User: The surface this nanobody covers on a Gemmobacter sulfotransferase family protein spans helices, strands and loops. What lies there?

Target: MPVYTIAGRRILFVHVPKTGGMAISAALQQAGDMRFDAPVRHDGHRFQPRHAAADTITSFYDTDWFDFIFLVVRDPVARAVSEYRYQRRKSGLHLARLIGFDTWLARALSRSAKDPSHRDNHFRPQTDFLLPQAQVFRYEDGLSAPLEALSALTGLDLTARLALRNPSPEPPFTPSDRSLDRLATAYRRDFETFGYPRPCP

Starting nanobody: QVQLQESGGGLVQAGGSLRLSCAASGIDLSDTLMAWYRQTPGKQRERIAIISSGGETNYVDSVKGRFTISRDDAKNTMYLQMNSLIPEDTAVYYCNLKRLKDRRLNTFWGRGTQVTVSS

Computed backbone of the complex, before any changes:
């Protein structure tokens, strides 16, 4: 659970997978005390999800305890492509190294439909991370915006701590029309809730 | 309700100095991030200096060492001291304030003040 105490302020970063969260976490870790580098027991339960969804968070915390709650969301098509590229870069034998995006996506979404927590919530719809009190930032608007909010809150300049992490090695590709349909169906509420344009085949 | 008013712009010869002020009204400057932006015609607005409520500052390379941002929270005012001005500094300068209130980031802009540096 990415809970931070910085300058006496309690911050919940709801870390949606593949939305730039590692760059944000790195900036926050340089600025203050962290509460997520080991398993945490709360109300007699051991708890360590980096990518905890909103229902898990509210089972352990009263969200009124936090001074600021935020998440970063991303275009659902771009997010899925980012996950595929991430899986291909991991060491060892992974399905993403053996098959193309369209086949990989079909299998991943089928598995996620049966088990929403599949791959540590990496395929979970982003709406499942949304808390009523959270400010939503869009990856496409740049990652300095959440750090500006945190700088206003803490009295530090956290924007200076944003390290550019830009993996550029893989060439662009366009998902097939069928994959775009699968993404539009599986992540319908993401497109609607966060105002991303639906892909049109 | 929240208003930001820039002043101190104008015409200055290269090598000269100007001091810009941004007066804030309708807002307490605690828990705020303040910045100066500038914009030349046909280009995107650029953040050139930032100051936190804790006094931490940062500058883009093109103004570093020549410009100094400061704030006086008792006067609800931010400043930009601009020294060693060059014609490339000619722009509209905007005051910007970001405040986190009720767990929401709010952004406020001034109307801008023109700075013109003649060669």
């Amino acid at each position: 659970m990415p809970v931070y105490t910085i300058a006496g302020r309690r911050i919940l970063f709801v870390h949606v997978p593949k939305t730039g969260g590692m760059a944000i976490s790195a900036a926050l870790q340089q600025a203050g005390d962290m509460r997520f580098d080991a398993p945490v027991r709360h109300d007699g339960h051991r708890f360590q999800p980096r990518h905890a969804a909103a229902d898990t968070i509210t089972s352990f915390y009263d969200t009124d305890w936090f001074d600021f709650i935020f998440l970063v969301v991303r275009d659902p098509v771009a997010r899925a492509v980012s996950e595929y590229r991430y899986q291909r870069r991991k060491s060892g034998l992974h399905l993403a190294r053996l098959i193309g995006f369209d086949t990989w996506l079909a299998r991943a979404l089928s598995r996620s439909a049966k088990d929403p927590s599949h791959r540590d919530n990496h395929f979970r719809p982003q709406t499942d991370f949304l808390l009523p009190q959270a400010q939503v930032f869009r990856y496409e608007d740049g990652l300095s915006a959440p750090l500006e909010a945190l700088s206003a809150l803490t009295g530090l300049d956290l924007t200076a701590r944003l390290a550019l992490r830009n993996p550029s090695p893989e060439p662009p590709f366009t998902p097939s029309d069928r994959s775009l349909d699968r993404l539009a169906t599986a992540y319908r509420r993401d497109f609607e809730t966060f105002g991303y344009p639906r892909p049109c085949p | 309700q929240v208003q930001l008013q820039e002043s101190g712009g104008g015409l200055v010869q290269a090598g000269g100095s100007l001091r810009l002020s941004c007066a804030a009204s309708g807002i307490d400057l605690s828990d705020t991030l303040m910045a100066w932006y500038r914009q030349t015609p046909g280009k995107q607005r650029e953040r050139i200096a930032i100051i936190s409520s804790g006094g931490e500052t940062n500058y883009v390379d093109s103004v570093k060492g020549r410009f100094t941002i400061s704030r006086d929270d008792a006067k609800n005012t931010m400043y930009l001291q601009m020294n060693s001005l060059i014609p490339e500094d000619t722009a509209v300068y905007y005051c910007n304030l970001k405040r986190l209130k009720d767990r929401r980031l709010n952004t406020f802009w001034g109307r801008g003040t023109q700075v013109t540096v003649s060669s």

Expert: The target's E148, A149, A152 and L153 form a helical patch, with F68 and Q135 on nearby strands and G155 to D157 in a loop. Numbering is sequential along each chain, rather than an antibody scheme. Every structure and binding outcome here is computed, not measured.

User: Call the best design so far the template. Is mutating the binder with S53V and L105S a gain, loss or wash?

Expert: A large predicted loss, with no reliable binding pose. In the template, CDR2's S53 only grazes target G155, while CDR3's L105 rests against target A149 and hydrogen-bonds through its backbone to Q135. Serine offers less nonpolar surface, but either mutation could be responsible.

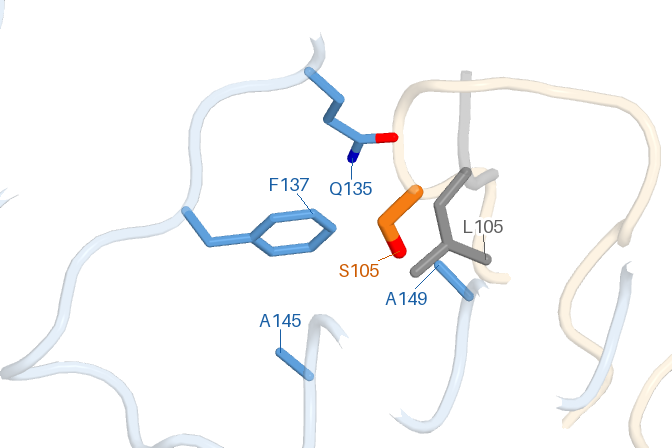
L105S overlaid on the template's pose near target Q135, F137 and A149, with the old side chain gray, the new orange and target residues blue. The close-ups each come from a single predicted structure, whose polar contacts are dashed; the description keeps to bonds found in a majority of the models.

User: Imagine only R104P differs from the template. How does affinity compare?

Expert: Predicted affinity is far lower. Binder R104 hardly touches target Q135, so side-chain contacts explain little. Proline may distort the backbone between R103 and L105, which both engage the target.

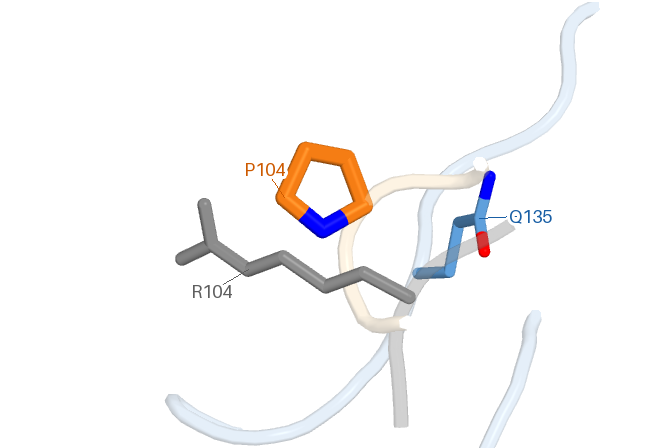
R104P overlaid on the template's pose near target Q135.

User: How does L100E rank against the template?

Expert: Far below it, in the predictions. CDR3's L100 nestles against target F68 and L153. Glutamate yields no dependable pose, probably because burying a charge between nonpolar side chains is costly.

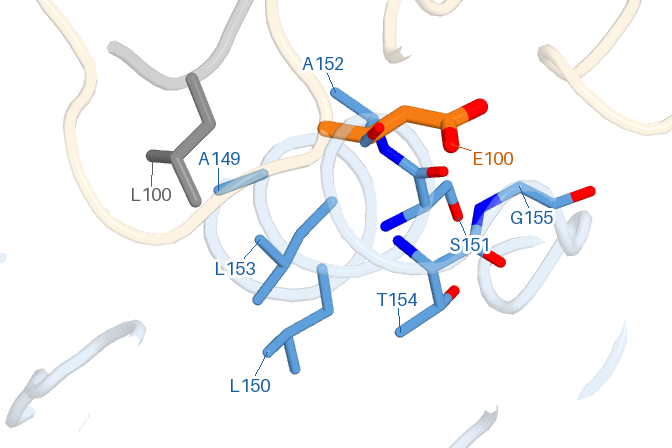
L100E overlaid on the template's pose near target A149, A152 and L153.

User: Characterise the outcome of L33K with R104D.

Expert: Modelled binding is severely impaired. CDR1's L33 lies against target E148, S151 and A152, where lysine may fit poorly. R104D reverses a charge at the edge of target Q135. Their effects cannot be separated.

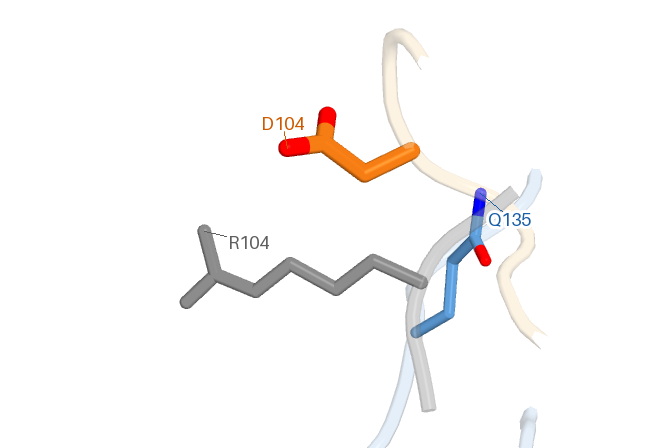
R104D overlaid on the template's pose near target Q135.

User: How would you describe the impact of R103T?

Expert: Most likely strongly negative, as computed. Binder R103 forms a salt bridge with target D64 and hydrogen-bonds to Q133 and the backbones of D64 and F66. Short, neutral threonine presumably cannot span this network, and no convincing pose remains.

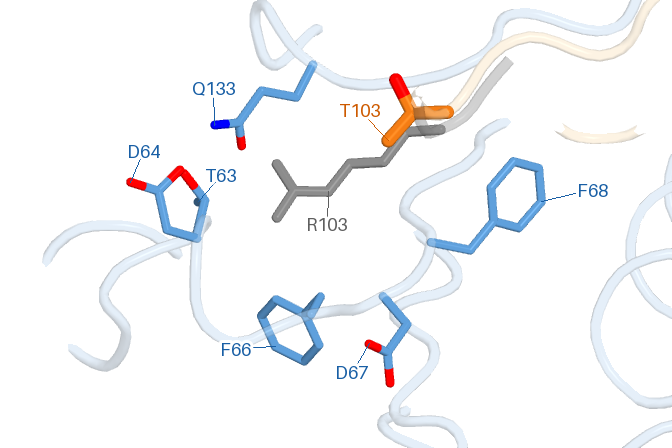
R103T near target D64, F66 and Q133.

User: Sort N58H with L100K: stronger binder, weaker or no change?

Expert: A much weaker binder is predicted. CDR2's N58 merely brushes target D157 and A160. L100K again brings charge toward target F68 and L153, a plausible cause, though histidine may contribute.

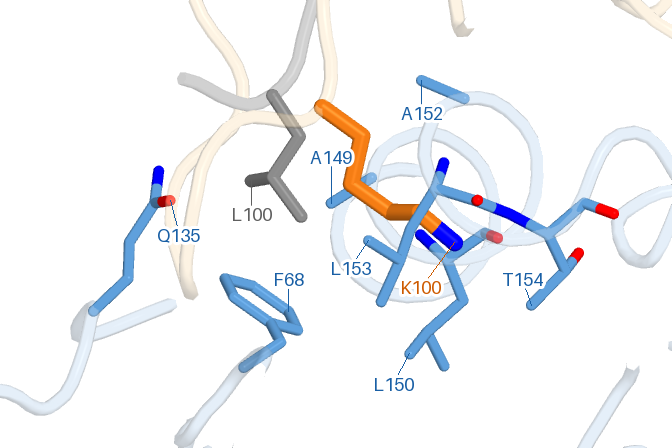
L100K overlaid on the template's pose near target F68, A149 and L153.

User: Quick check on G54S: gain, loss or wash?

Expert: A predicted loss. Binder G54 and target G155 share a backbone hydrogen bond, whereas the serine design has no trustworthy pose. This close approach may need glycine's small size or unusual backbone angles.

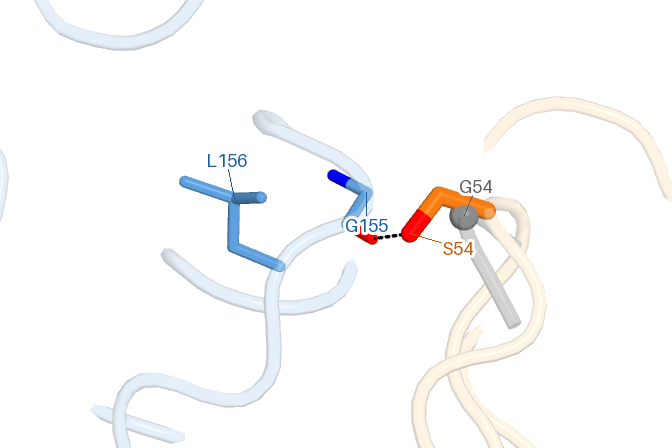
G54S near target G155 and L156.

User: Suppose the only change is S52P. What happens to affinity?

Expert: Predicted affinity is higher, making this the template. Binder S52 touches target G155 and L156 and hydrogen-bonds to the G155 backbone. Proline gives up that bond but extends the contact to D157. Binder N58 gains a hydrogen bond to target D157, while binder E56 stops resting on target L156. The ring may hold CDR2 in a favorable shape.

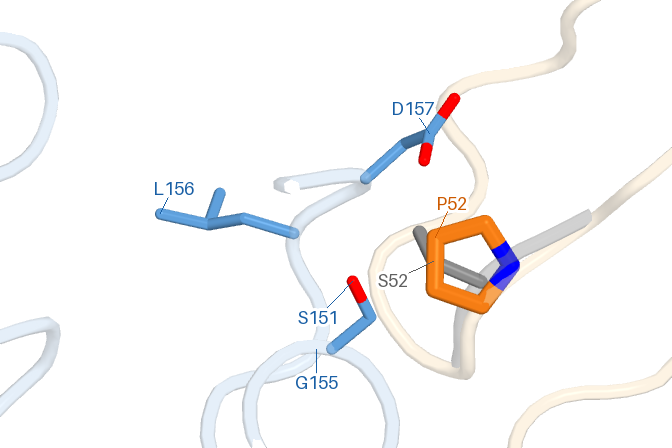
S52P near target G155, L156 and D157.

User: Where does T32R with S53F rank?

Expert: Far below the template, by prediction. Binder T32 and S53 only skim target A152 and G155, respectively. Both replacements are bulky and might crowd the interface, but neither is tested alone.

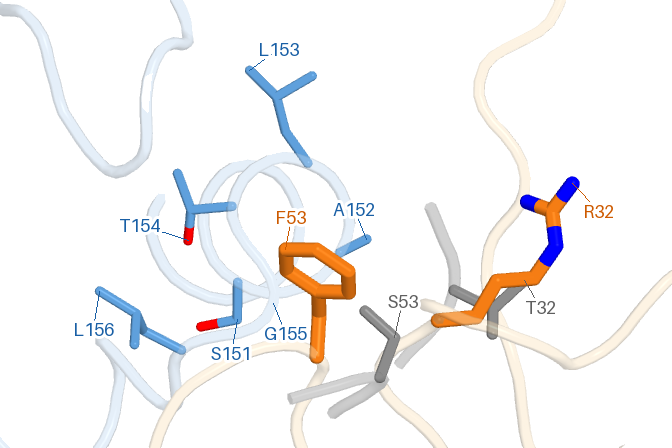
T32R and S53F overlaid on the template's pose near target A152 to L156.

User: What is the binding outcome of N58G?

Expert: Impaired, in the model. Binder N58 now hydrogen-bonds to target D157, which glycine scarcely reaches. Losing the amide probably explains the drop.

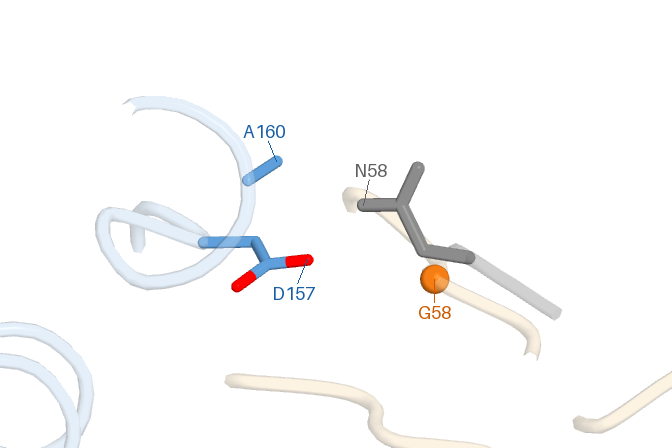
N58G near target D157 and A160.

User: And the impact of I50V?

Expert: The predicted effect is positive, so V50 joins the template. CDR2's I50 lightly touches target D157 and T159, and the smaller valine grazes only D157. These contacts do not explain the gain.

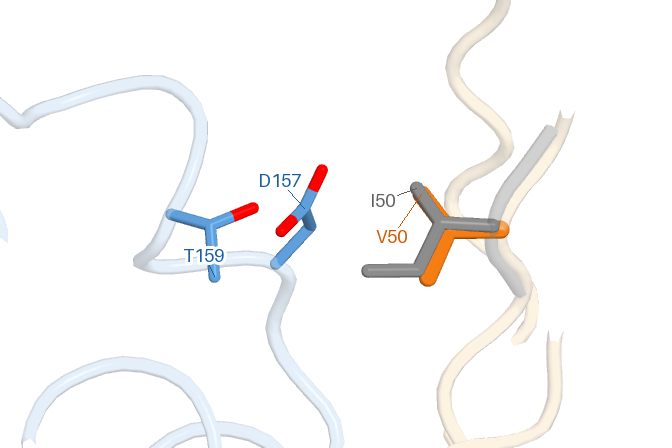
I50V near target D157 and T159.

User: Which bin for D31T: stronger, weaker or no change?

Expert: Weaker, as predicted. CDR1's D31 forms a salt bridge with target R9 and, in this template, leans on L153. Threonine only brushes R9, A152 and L153, suggesting the negative charge matters.

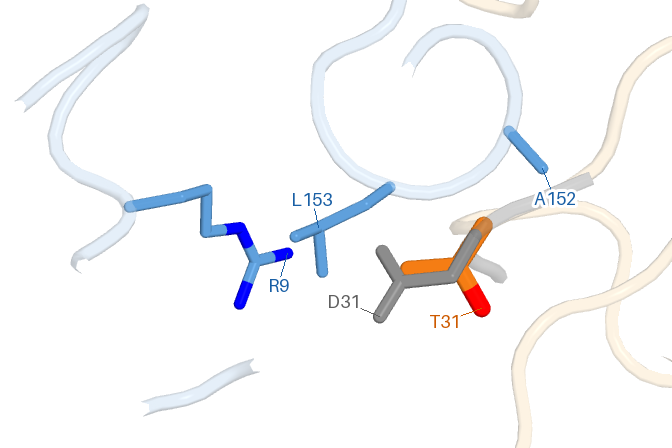
D31T near target R9, A152 and L153.

User: D31G with K98L: gain, loss or wash?

Expert: A large computed loss. The mutations remove binder D31's salt bridge to target R9 and binder K98's to target E148. No reliable pose survives, and K98L's share is unknown.

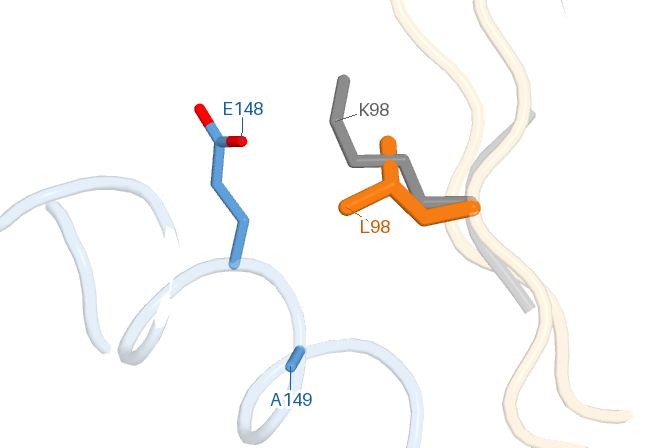
K98L near target E148 and A149.

User: Picture the template with just L105G. How does affinity compare?

Expert: It is expected to be far lower. Glycine could in principle keep the backbone bond to target Q135, but has no side chain to cover A149 and loosens CDR3. Either effect might explain why no firm pose emerges.

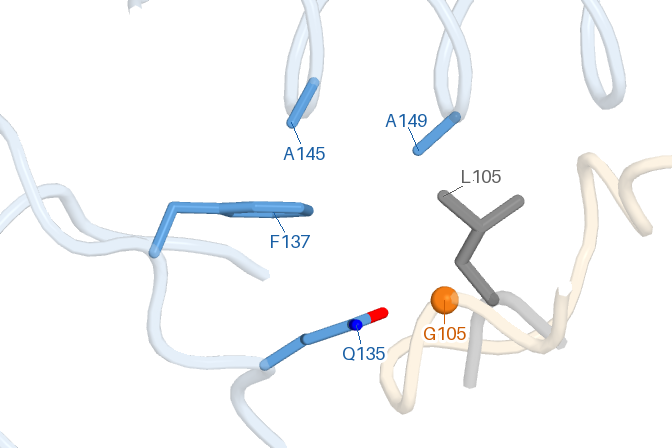
L105G overlaid on the template's pose near target Q135, F137 and A149.

User: How should D31M be ranked?

Expert: Below the template in predicted binding. Methionine keeps the contact with target L153 but loses the salt bridge to R9. As with threonine, charge appears to be what is missing.

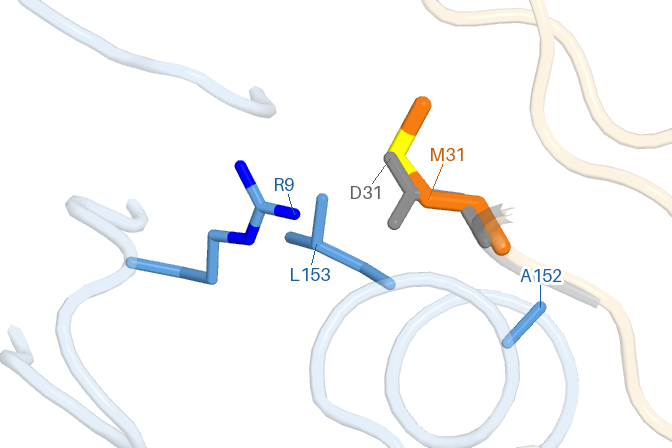
D31M near target R9, A152 and L153.

User: Characterise T32D with S53D.

Expert: Predicted binding is badly impaired. Binder T32 now shares a backbone hydrogen bond with target A152, and S53 skims target G155. Carboxylates may sit poorly near backbone carbonyls, though the blame cannot be divided.

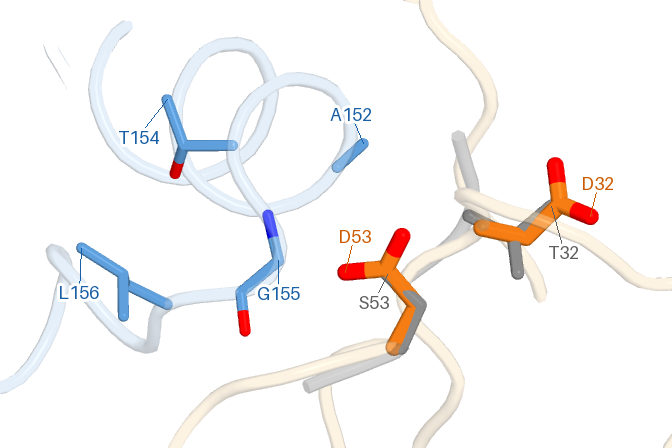
T32D and S53D overlaid on the template's pose near target A152, T154 and G155.

User: What impact does N58L have?

Expert: A strongly negative one is predicted. Leucine, like glycine, cannot replace the amide's hydrogen bond to target D157, and here no credible pose remains. Nonpolar bulk beside that carboxylate may add to the cost.

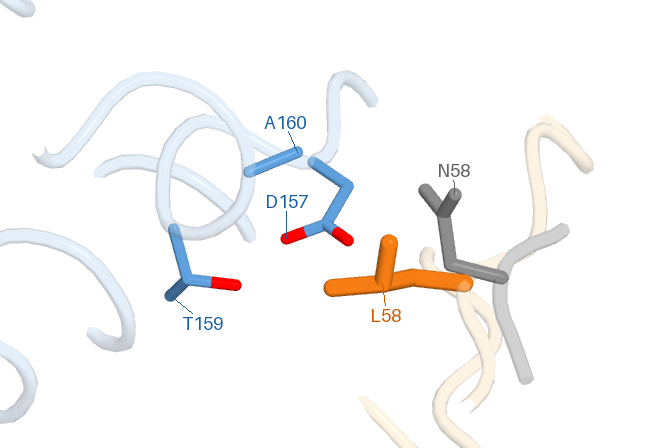
N58L near target D157, T159 and A160.

User: Sort M34L with L100I: stronger, weaker or no change?

Expert: A stronger binder is predicted, and both mutations are kept. CDR1's position 34 makes no stable target contact before or after. I100 retains leucine's contacts with target F68 and L153 and adds A149. Binder Y37 gains a hydrogen bond to target E148 and binder L105 reaches target F137, while binder D31 loses contact with target L153. Isoleucine may fit better, but M34L could help from within the fold.

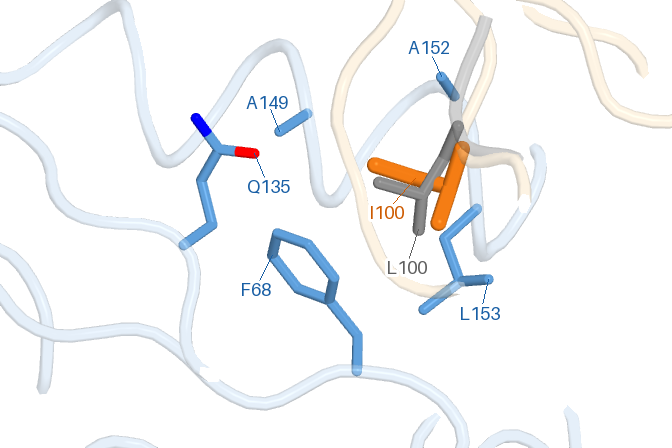
L100I near target F68, A149 and L153.

User: Which design is best overall?

Expert: This one, carrying M34L, I50V, S52P and L100I. Its predicted binding is far better than the starting design's, with a confidently modelled interface.

Final nanobody: QVQLQESGGGLVQAGGSLRLSCAASGIDLSDTLLAWYRQTPGKQRERIAVIPSGGETNYVDSVKGRFTISRDDAKNTMYLQMNSLIPEDTAVYYCNLKRIKDRRLNTFWGRGTQVTVSS

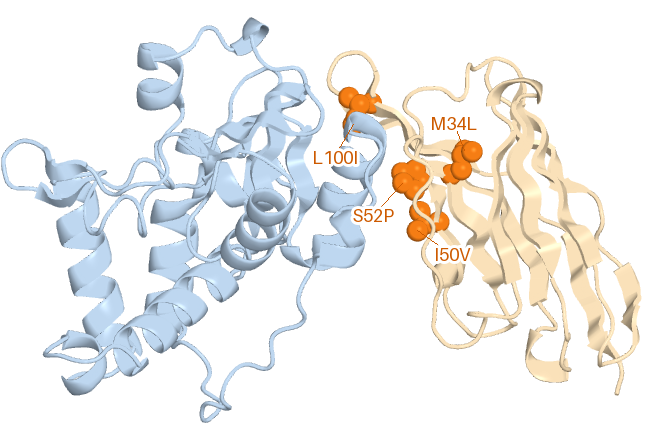
The final complex, with the target pale blue, the binder pale orange and the changed side chains as orange spheres.

User: What does this target want from a binder?

Expert: The predictions favor a nonpolar center: binder I100 against target F68, A149 and L153, binder L105 against target F137 and A149, and binder L33 along the helix. Around it they favor matched polar partners: binder R103 for target D64, D31 for target R9, and N58 for target D157. Binder Y37, R47 and K98 surround target E148, though none is tested alone. Beside the target's G155 to D157 loop, they favor compact binder residues: V50, P52 and G54.

On the binder, they disfavor charge at 100, proline at 104, glycine at 105, and losing the polar groups at 31, 58 or 103. Bulky or acidic pairs at 32 and 53 also fare poorly, so a light contact does not guarantee room for change.